User: The target is a YciI family protein from Zoogloea sp.

Target sequence: MRFLIIVKAGAEPEAGTPPDPDLTAAMAEFHAALARDGALLDAASLAPDAEGWCIRYGEAGPRVEVGGFDEPGQRISGYTLIQARSGDEALEWARRFPTPHGASRPAQIEVHPVLGPADPHPGRQA

Starting minibinder sequence: SLTAEDLERLLRELGIPRYAASYIVLGFRQGRTKGERLRRVRKIIPALGMIPFEAYEEIERRIRES

Predicted structure:
Amino acid sequence: MRFLIIVKAGAEPEAGTPPDPDLTAAMAEFHAALARDGALLDAASLAPDAEGWCIRYGEAGPRVEVGGFDEPGQRISGYTLIQARSGDEALEWARRFPTPHGASRPAQIEVHPVLGPADPHPGRQA
Amino acid sequence: SLTAEDLERLLRELGIPRYAASYIVLGFRQGRTKGERLRRVRKIIPALGMIPFEAYEEIERRIRES
């Protein structure tokens, strides 16, 4: 079964503030543990909101905005796609997600079952 | 000087898995000075836990010499 772990960040990092090196190393350790268990299918960090687009649908049809994402605490900063035997196993992995102190702490982490048959993906070749 | 693209190429040549290489390159990009890049990479490589010592030495040497 496949599960998508989504990181919802609280706020954009301030310009010129270096990312926490302990968080980067903790994320590397977490993804390495997933890979060793054969559970890691794909993972990435997302670019800042200002580098993306939002398409909003209203009565006048779609509108495209540069950035324009939702309120702070709803920004998707990264994802991890995993293979797990059950929702309970996927949740145990998600509980191990790094939780640094202070401003680097995510607002929330979401775990979504992925619908459809579980297939081998090229990302498992890691 | 060494670019992130140069480092990425080196990591492929060393046979480092793509997800692991992505973290090493990320740590390199996060550093603003050579010393900071070395400190970040030195923290990431042990956290990955699967990088051979010879590969680690070559990565470190290439950053130090940049």

Expert: All structures and binding outcomes here are computed predictions, not measurements.

User: The first round swaps F to P at position 53 of the binder. What happens?

Expert: It scores above the start and becomes the baseline, the design that later swaps build on. Position 53, in helix 4, makes no consistent target contact with either side chain. Binder R32 gains a hydrogen bond to the backbone of target G16, so proline may act indirectly, by restricting the binder's shape.

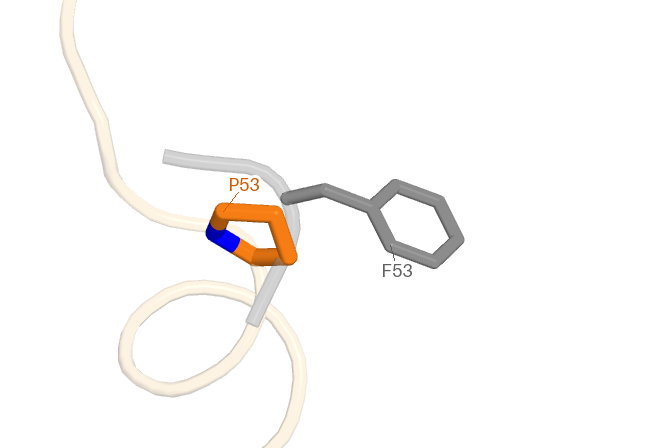
F to P at position 53, with no target residue near enough to draw; close-ups show old side chains in gray, new ones in orange and target residues in blue. Throughout, dashed lines are the polar contacts of just the one model drawn; some don't hold up in repeat predictions, and the text doesn't count them.

User: What about A to K at position 47 with L to V at position 48?

Expert: The pair scores far below the baseline and is dropped. In helix 3, binder A47 rests against target A25, and L48 against target A28. The variant has no reliable placement. Lysine may be too long and polar for this alanine surface, or valine too short, but their effects cannot be separated.

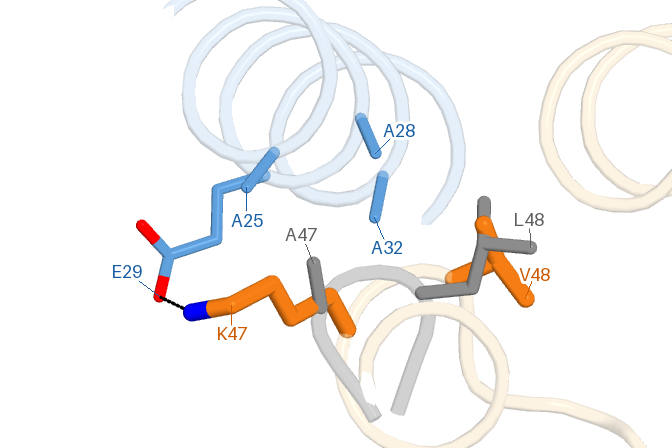
A to K at position 47 and L to V at position 48, with target A25, A28, E29 and A32.

User: And R to I at position 40 with I to W at position 44?

Expert: This also scores far below the baseline. Binder R40 hydrogen-bonds to the backbone of target P19 and lies against P21, while binder I44 meets target T24. How the variant binds is uncertain. Isoleucine's side chain cannot make that hydrogen bond, and tryptophan may crowd helix 3 away from the target.

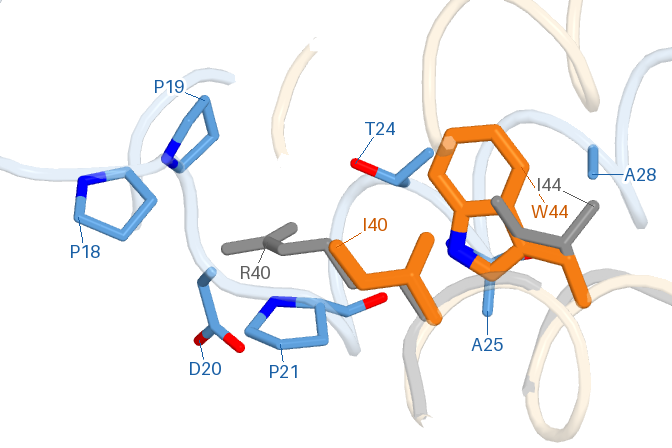
R to I at position 40 and I to W at position 44, laid onto the earlier pose beside target P19, P21 and T24.

User: How does Y to L at position 19 fare with R to N at position 40?

Expert: It scores about level with the baseline and is not kept. Binder Y19, in helix 2, covers target H31, A32, A35 and L40, whereas the smaller leucine meets target H31 and A43. Binder N40 still touches target P21 but lacks the bond to P19. A new salt bridge from binder R18 to target D42 may help offset the losses.

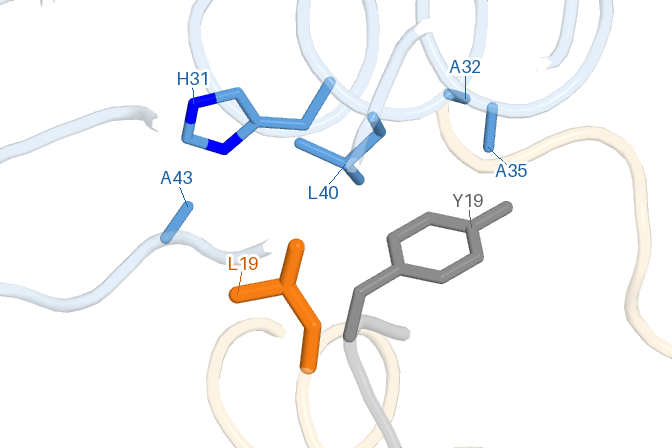
Y to L at position 19, with target H31, A32, A35, L40 and A43.

User: What about Y to W at position 19 with G to E at position 35?

Expert: This scores far above the baseline, and both swaps carry forward. Binder W19 meets the same target residues as tyrosine, H31, A32, A35 and L40, and its larger ring may cover that mostly nonpolar patch better. Binder E35 has no lasting target contact, though glutamate could steady helix 3 better than flexible glycine. Neither swap can take sole credit.

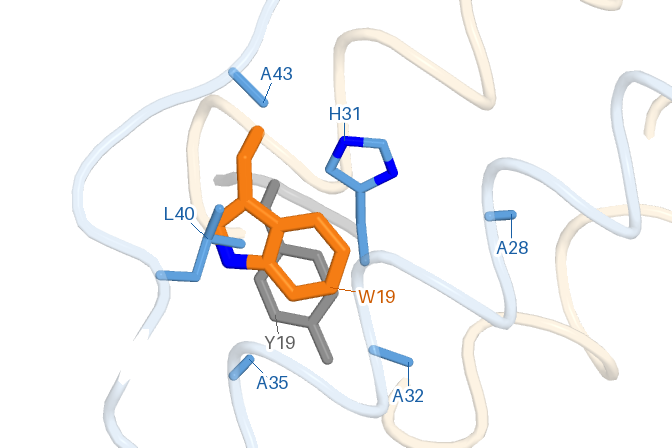
Y to W at position 19, with target H31, A32, A35 and L40.

User: What does L to Q at position 26 do?

Expert: It scores far below the new baseline. Binder L26, in helix 2, touches target T24 and S45. Glutamine stays against T24 and adds a hydrogen bond to it, but leaves S45. Binder R40 also loses its bond to the backbone of target P19, which suggests that glutamine fits poorly alongside this arginine.

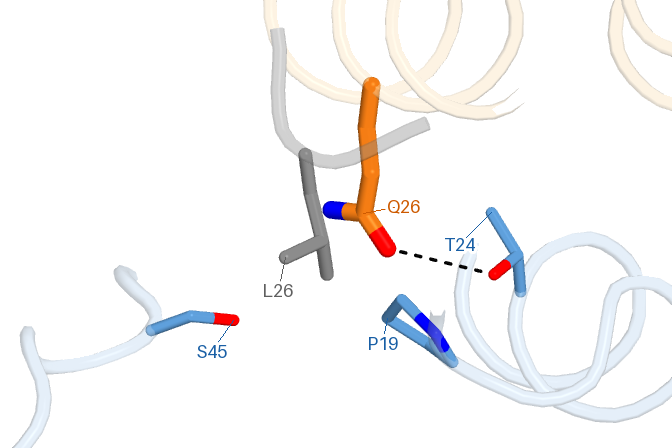
L to Q at position 26, with target P19, T24 and S45.

User: And Q to M at position 30?

Expert: The variant scores far below the baseline. Binder Q30, in helix 2, touches target P19 and hydrogen-bonds to T24. Methionine lies against target P18 and P19 without that bond. Binder L26 also loses target T24, and binder R40 loses target P21, so the glutamine amide probably helps position this whole region.

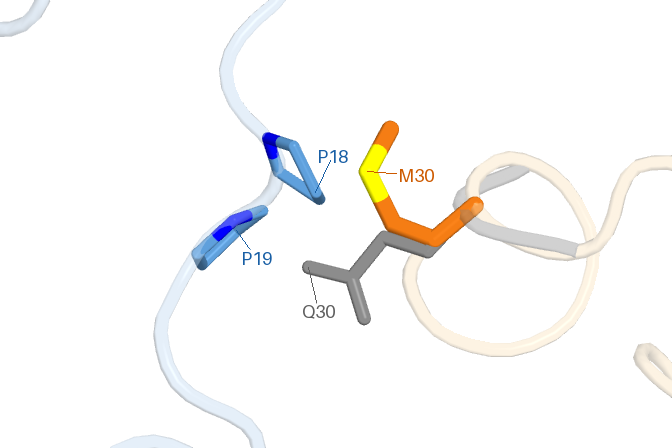
Q to M at position 30, with the old binder laid onto the new pose beside target P18 and P19.

User: What comes of S to A at position 22?

Expert: It scores far below the baseline too. Binder S22, in helix 2, only grazes target A43, and alanine makes no persistent contact. The bond from binder R40 to target P19 disappears, but the contacts do not clearly explain so large a drop from removing a hydroxyl.

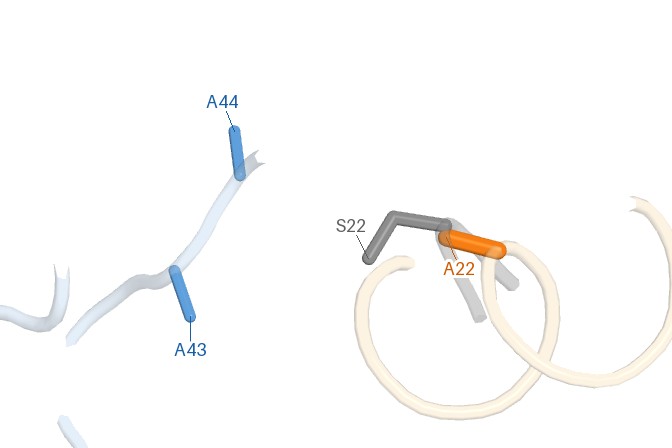
S to A at position 22, with target A43 and A44.

User: How about R to F at position 18 with K to M at position 43?

Expert: Together they score far below the baseline. Binder R18, in helix 2, has no stable target partner here, and phenylalanine just brushes target A43. In helix 3, binder K43 touches target P21 and A25 and forms a salt bridge with D22, while methionine keeps only P21. Losing the charge pair is a plausible cause, though this round does not isolate it.

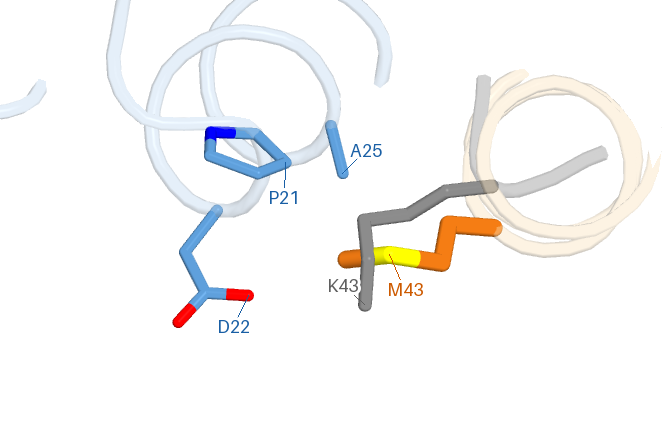
K to M at position 43, with target P21, D22 and A25.

User: What if L to Q at position 26 comes with R to N at position 40?

Expert: That combination scores above the baseline and replaces it. Binder Q26 gives up target S45 and hydrogen-bonds to T24, while binder N40 keeps target P21 without bonding to P19. Binder Y23 now reaches target T24, and binder I44 reaches target A25. Since the glutamine alone scores far lower, its value depends on position 40. The shorter asparagine may let the helices settle around it.

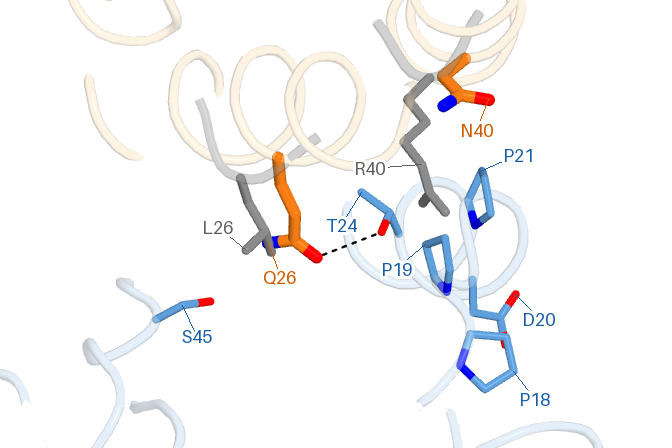
L to Q at position 26 and R to N at position 40, with target P19, P21, T24 and S45.

User: What about Q to I at position 30 with A to Y at position 47?

Expert: This scores far below the baseline. Binder Q30 lies against target P19 and P21 and hydrogen-bonds to T24, while binder A47 fits against target A25 and E29. No dependable arrangement emerges for the variant. Losing the amide, adding a large ring in a close fit, or both could be responsible.

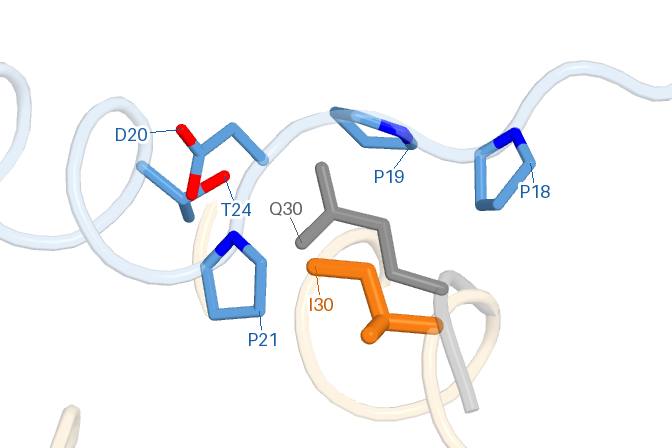
Q to I at position 30, with target P19, P21 and T24.

User: And Y to F at position 23?

Expert: It scores about the same as the baseline, so tyrosine stays. In helix 2, phenylalanine retains the contacts with target M27, A28 and H31, but loses T24 and the hydrogen bond to H31. The ring therefore seems to matter more than its hydroxyl.

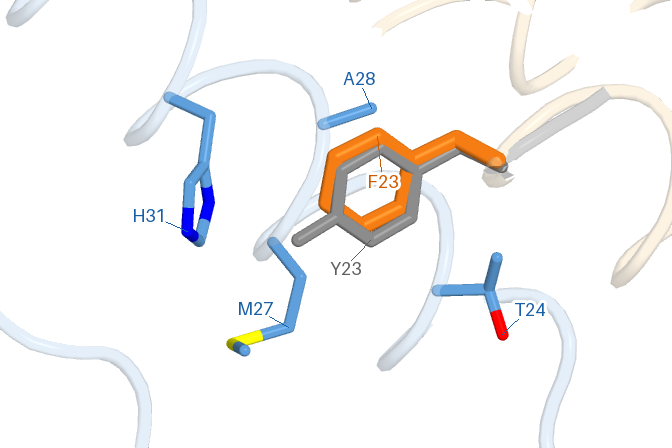
Y to F at position 23, with target T24, M27, A28 and H31.

User: How does L to F at position 48 fare?

Expert: It scores far below the baseline. Leucine touches target A28, and phenylalanine adds A32, while the backbone of binder A47 gains a hydrogen bond to target R36. However, the baseline's salt bridge from binder R18 to target D42 goes, as does the packing of binder Y23 against target T24 and binder K43 against target D22. The larger ring may shift the binder at a cost elsewhere.

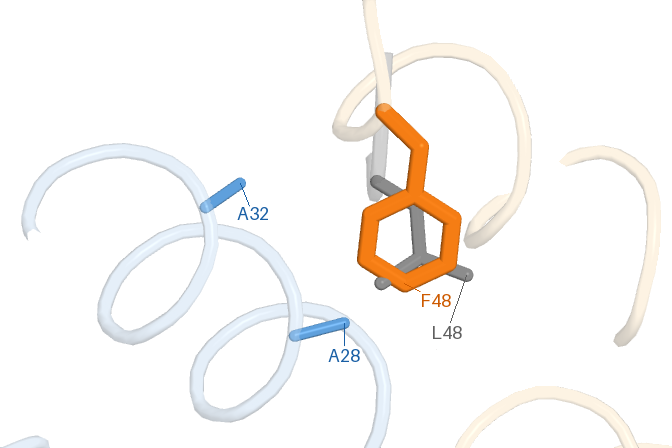
L to F at position 48, with target A28 and A32.

User: What about W to M at position 19 with Y to W at position 23?

Expert: The pair scores below the baseline. Binder M19 keeps target L40 but trades H31, A32 and A35 for D42 and A43. Binder W23 still covers target M27, A28 and H31, without the T24 contact or the bond to H31. Binder Q26 also loses its bond to target T24. Reduced coverage of the target helix may be the cost, but either swap could contribute.

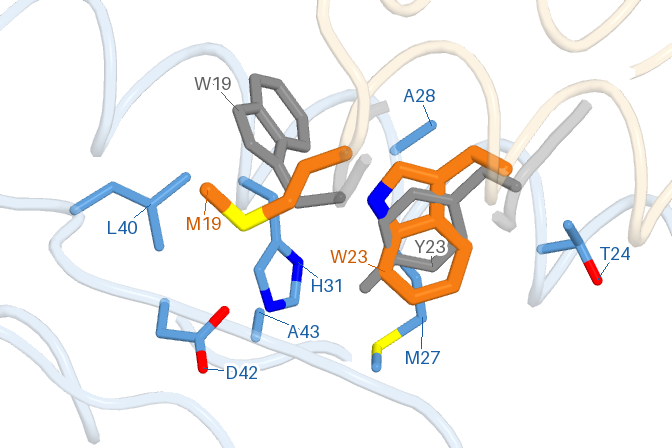
W to M at position 19 and Y to W at position 23, with target M27, H31, L40 and D42.

User: And A to V at position 47?

Expert: It scores roughly even with the baseline, which keeps alanine. Valine holds on to target E29 and moves from A25 to A28, while some contacts elsewhere lapse, including the salt bridge to target D42. A modestly larger nonpolar side chain appears to be tolerated.

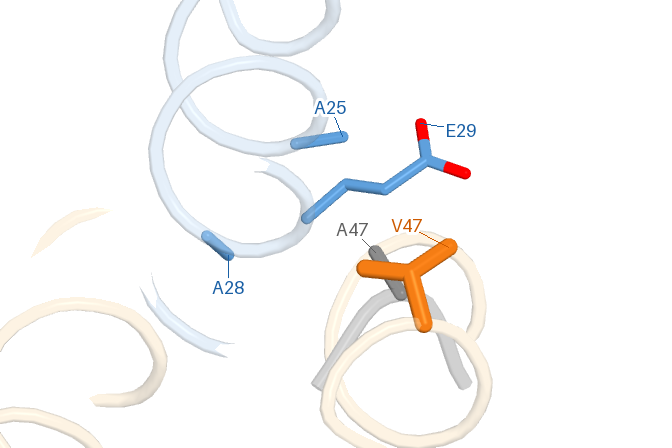
A to V at position 47, with target A25, A28 and E29.

User: What happens with Q to M at position 30 and L to W at position 48?

Expert: They score far below the baseline. Binder Q30 bonds to target T24 and binder L48 touches target A28, but the variant's position is too uncertain to assign contacts. The result agrees with the separate drops for methionine at 30 and an aromatic ring at 48.

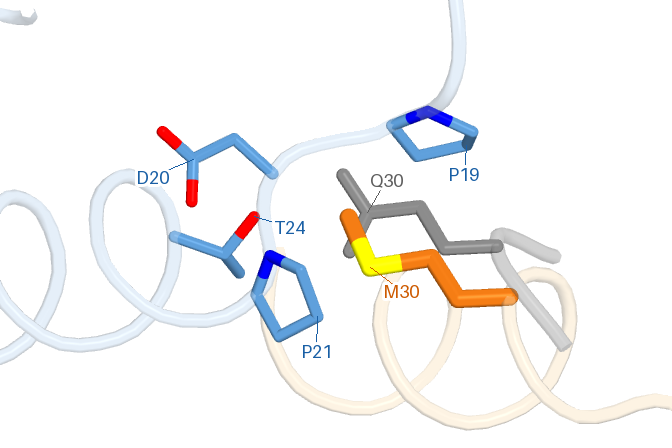
Q to M at position 30, with target P19, D20, P21 and T24.

User: How about Q to I at position 26 with I to V at position 44?

Expert: This round scores about level with the baseline and is not carried forward. Binder I26 touches target T24 without glutamine's hydrogen bond. Binder I44 sits against target T24 and A25, whereas the shorter valine only skims those and A28. With N40 in the binder, the hydrogen bond from position 26 seems dispensable, although the swaps could offset each other.

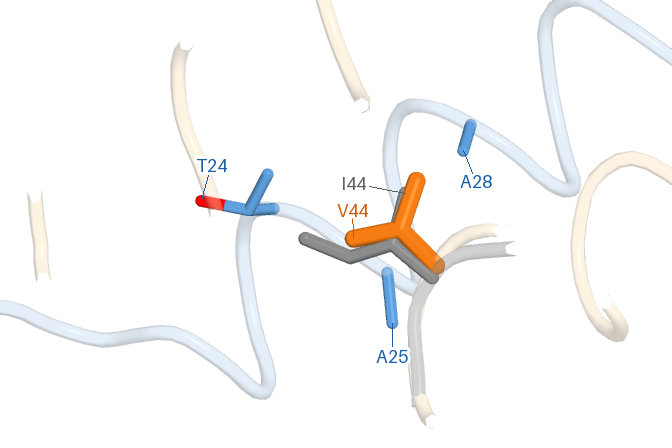
I to V at position 44, with target T24, A25 and A28.

User: Which design ranks highest overall?

Expert: It is this one: SLTAEDLERLLRELGIPRWAASYIVQGFRQGRTKEERLRNVRKIIPALGMIPPEAYEEIERRIRES

It carries Y to W at position 19, L to Q at position 26, G to E at position 35, R to N at position 40 and F to P at position 53. It scores far above the start, and its interface is predicted with confidence.

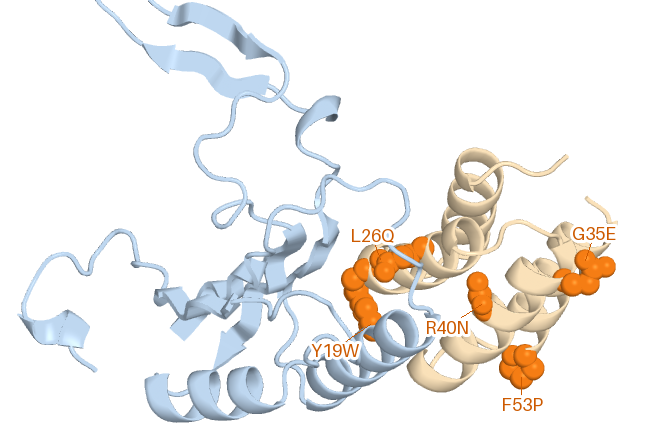
The final complex, with the target in pale blue, the binder in pale orange and side chains that differ from the start as orange spheres.

User: What does this target want from a binder?

Expert: The predictions favor aromatic rings on binder helix 2: tryptophan at 19, introduced together with E35, over target H31, A32, A35 and L40, and tyrosine or phenylalanine at 23 over target M27, A28 and H31. Polar side chains are favored near the start of the target helix, where binder Q30 bonds to target T24 and binder K43 pairs with target D22. Binder Q26 is favored with N40, but not with R40.

Along target T24, A25 and A28, the predictions favor aliphatic side chains on binder helix 3: isoleucine or perhaps valine at 44, alanine or valine at 47, and leucine at 48. They disfavor a nonpolar residue at 30, alanine in place of S22 and an aromatic ring at 48. On the evidence of paired swaps only, they also disfavor large side chains at 44 and 47 and losing the charge at 43.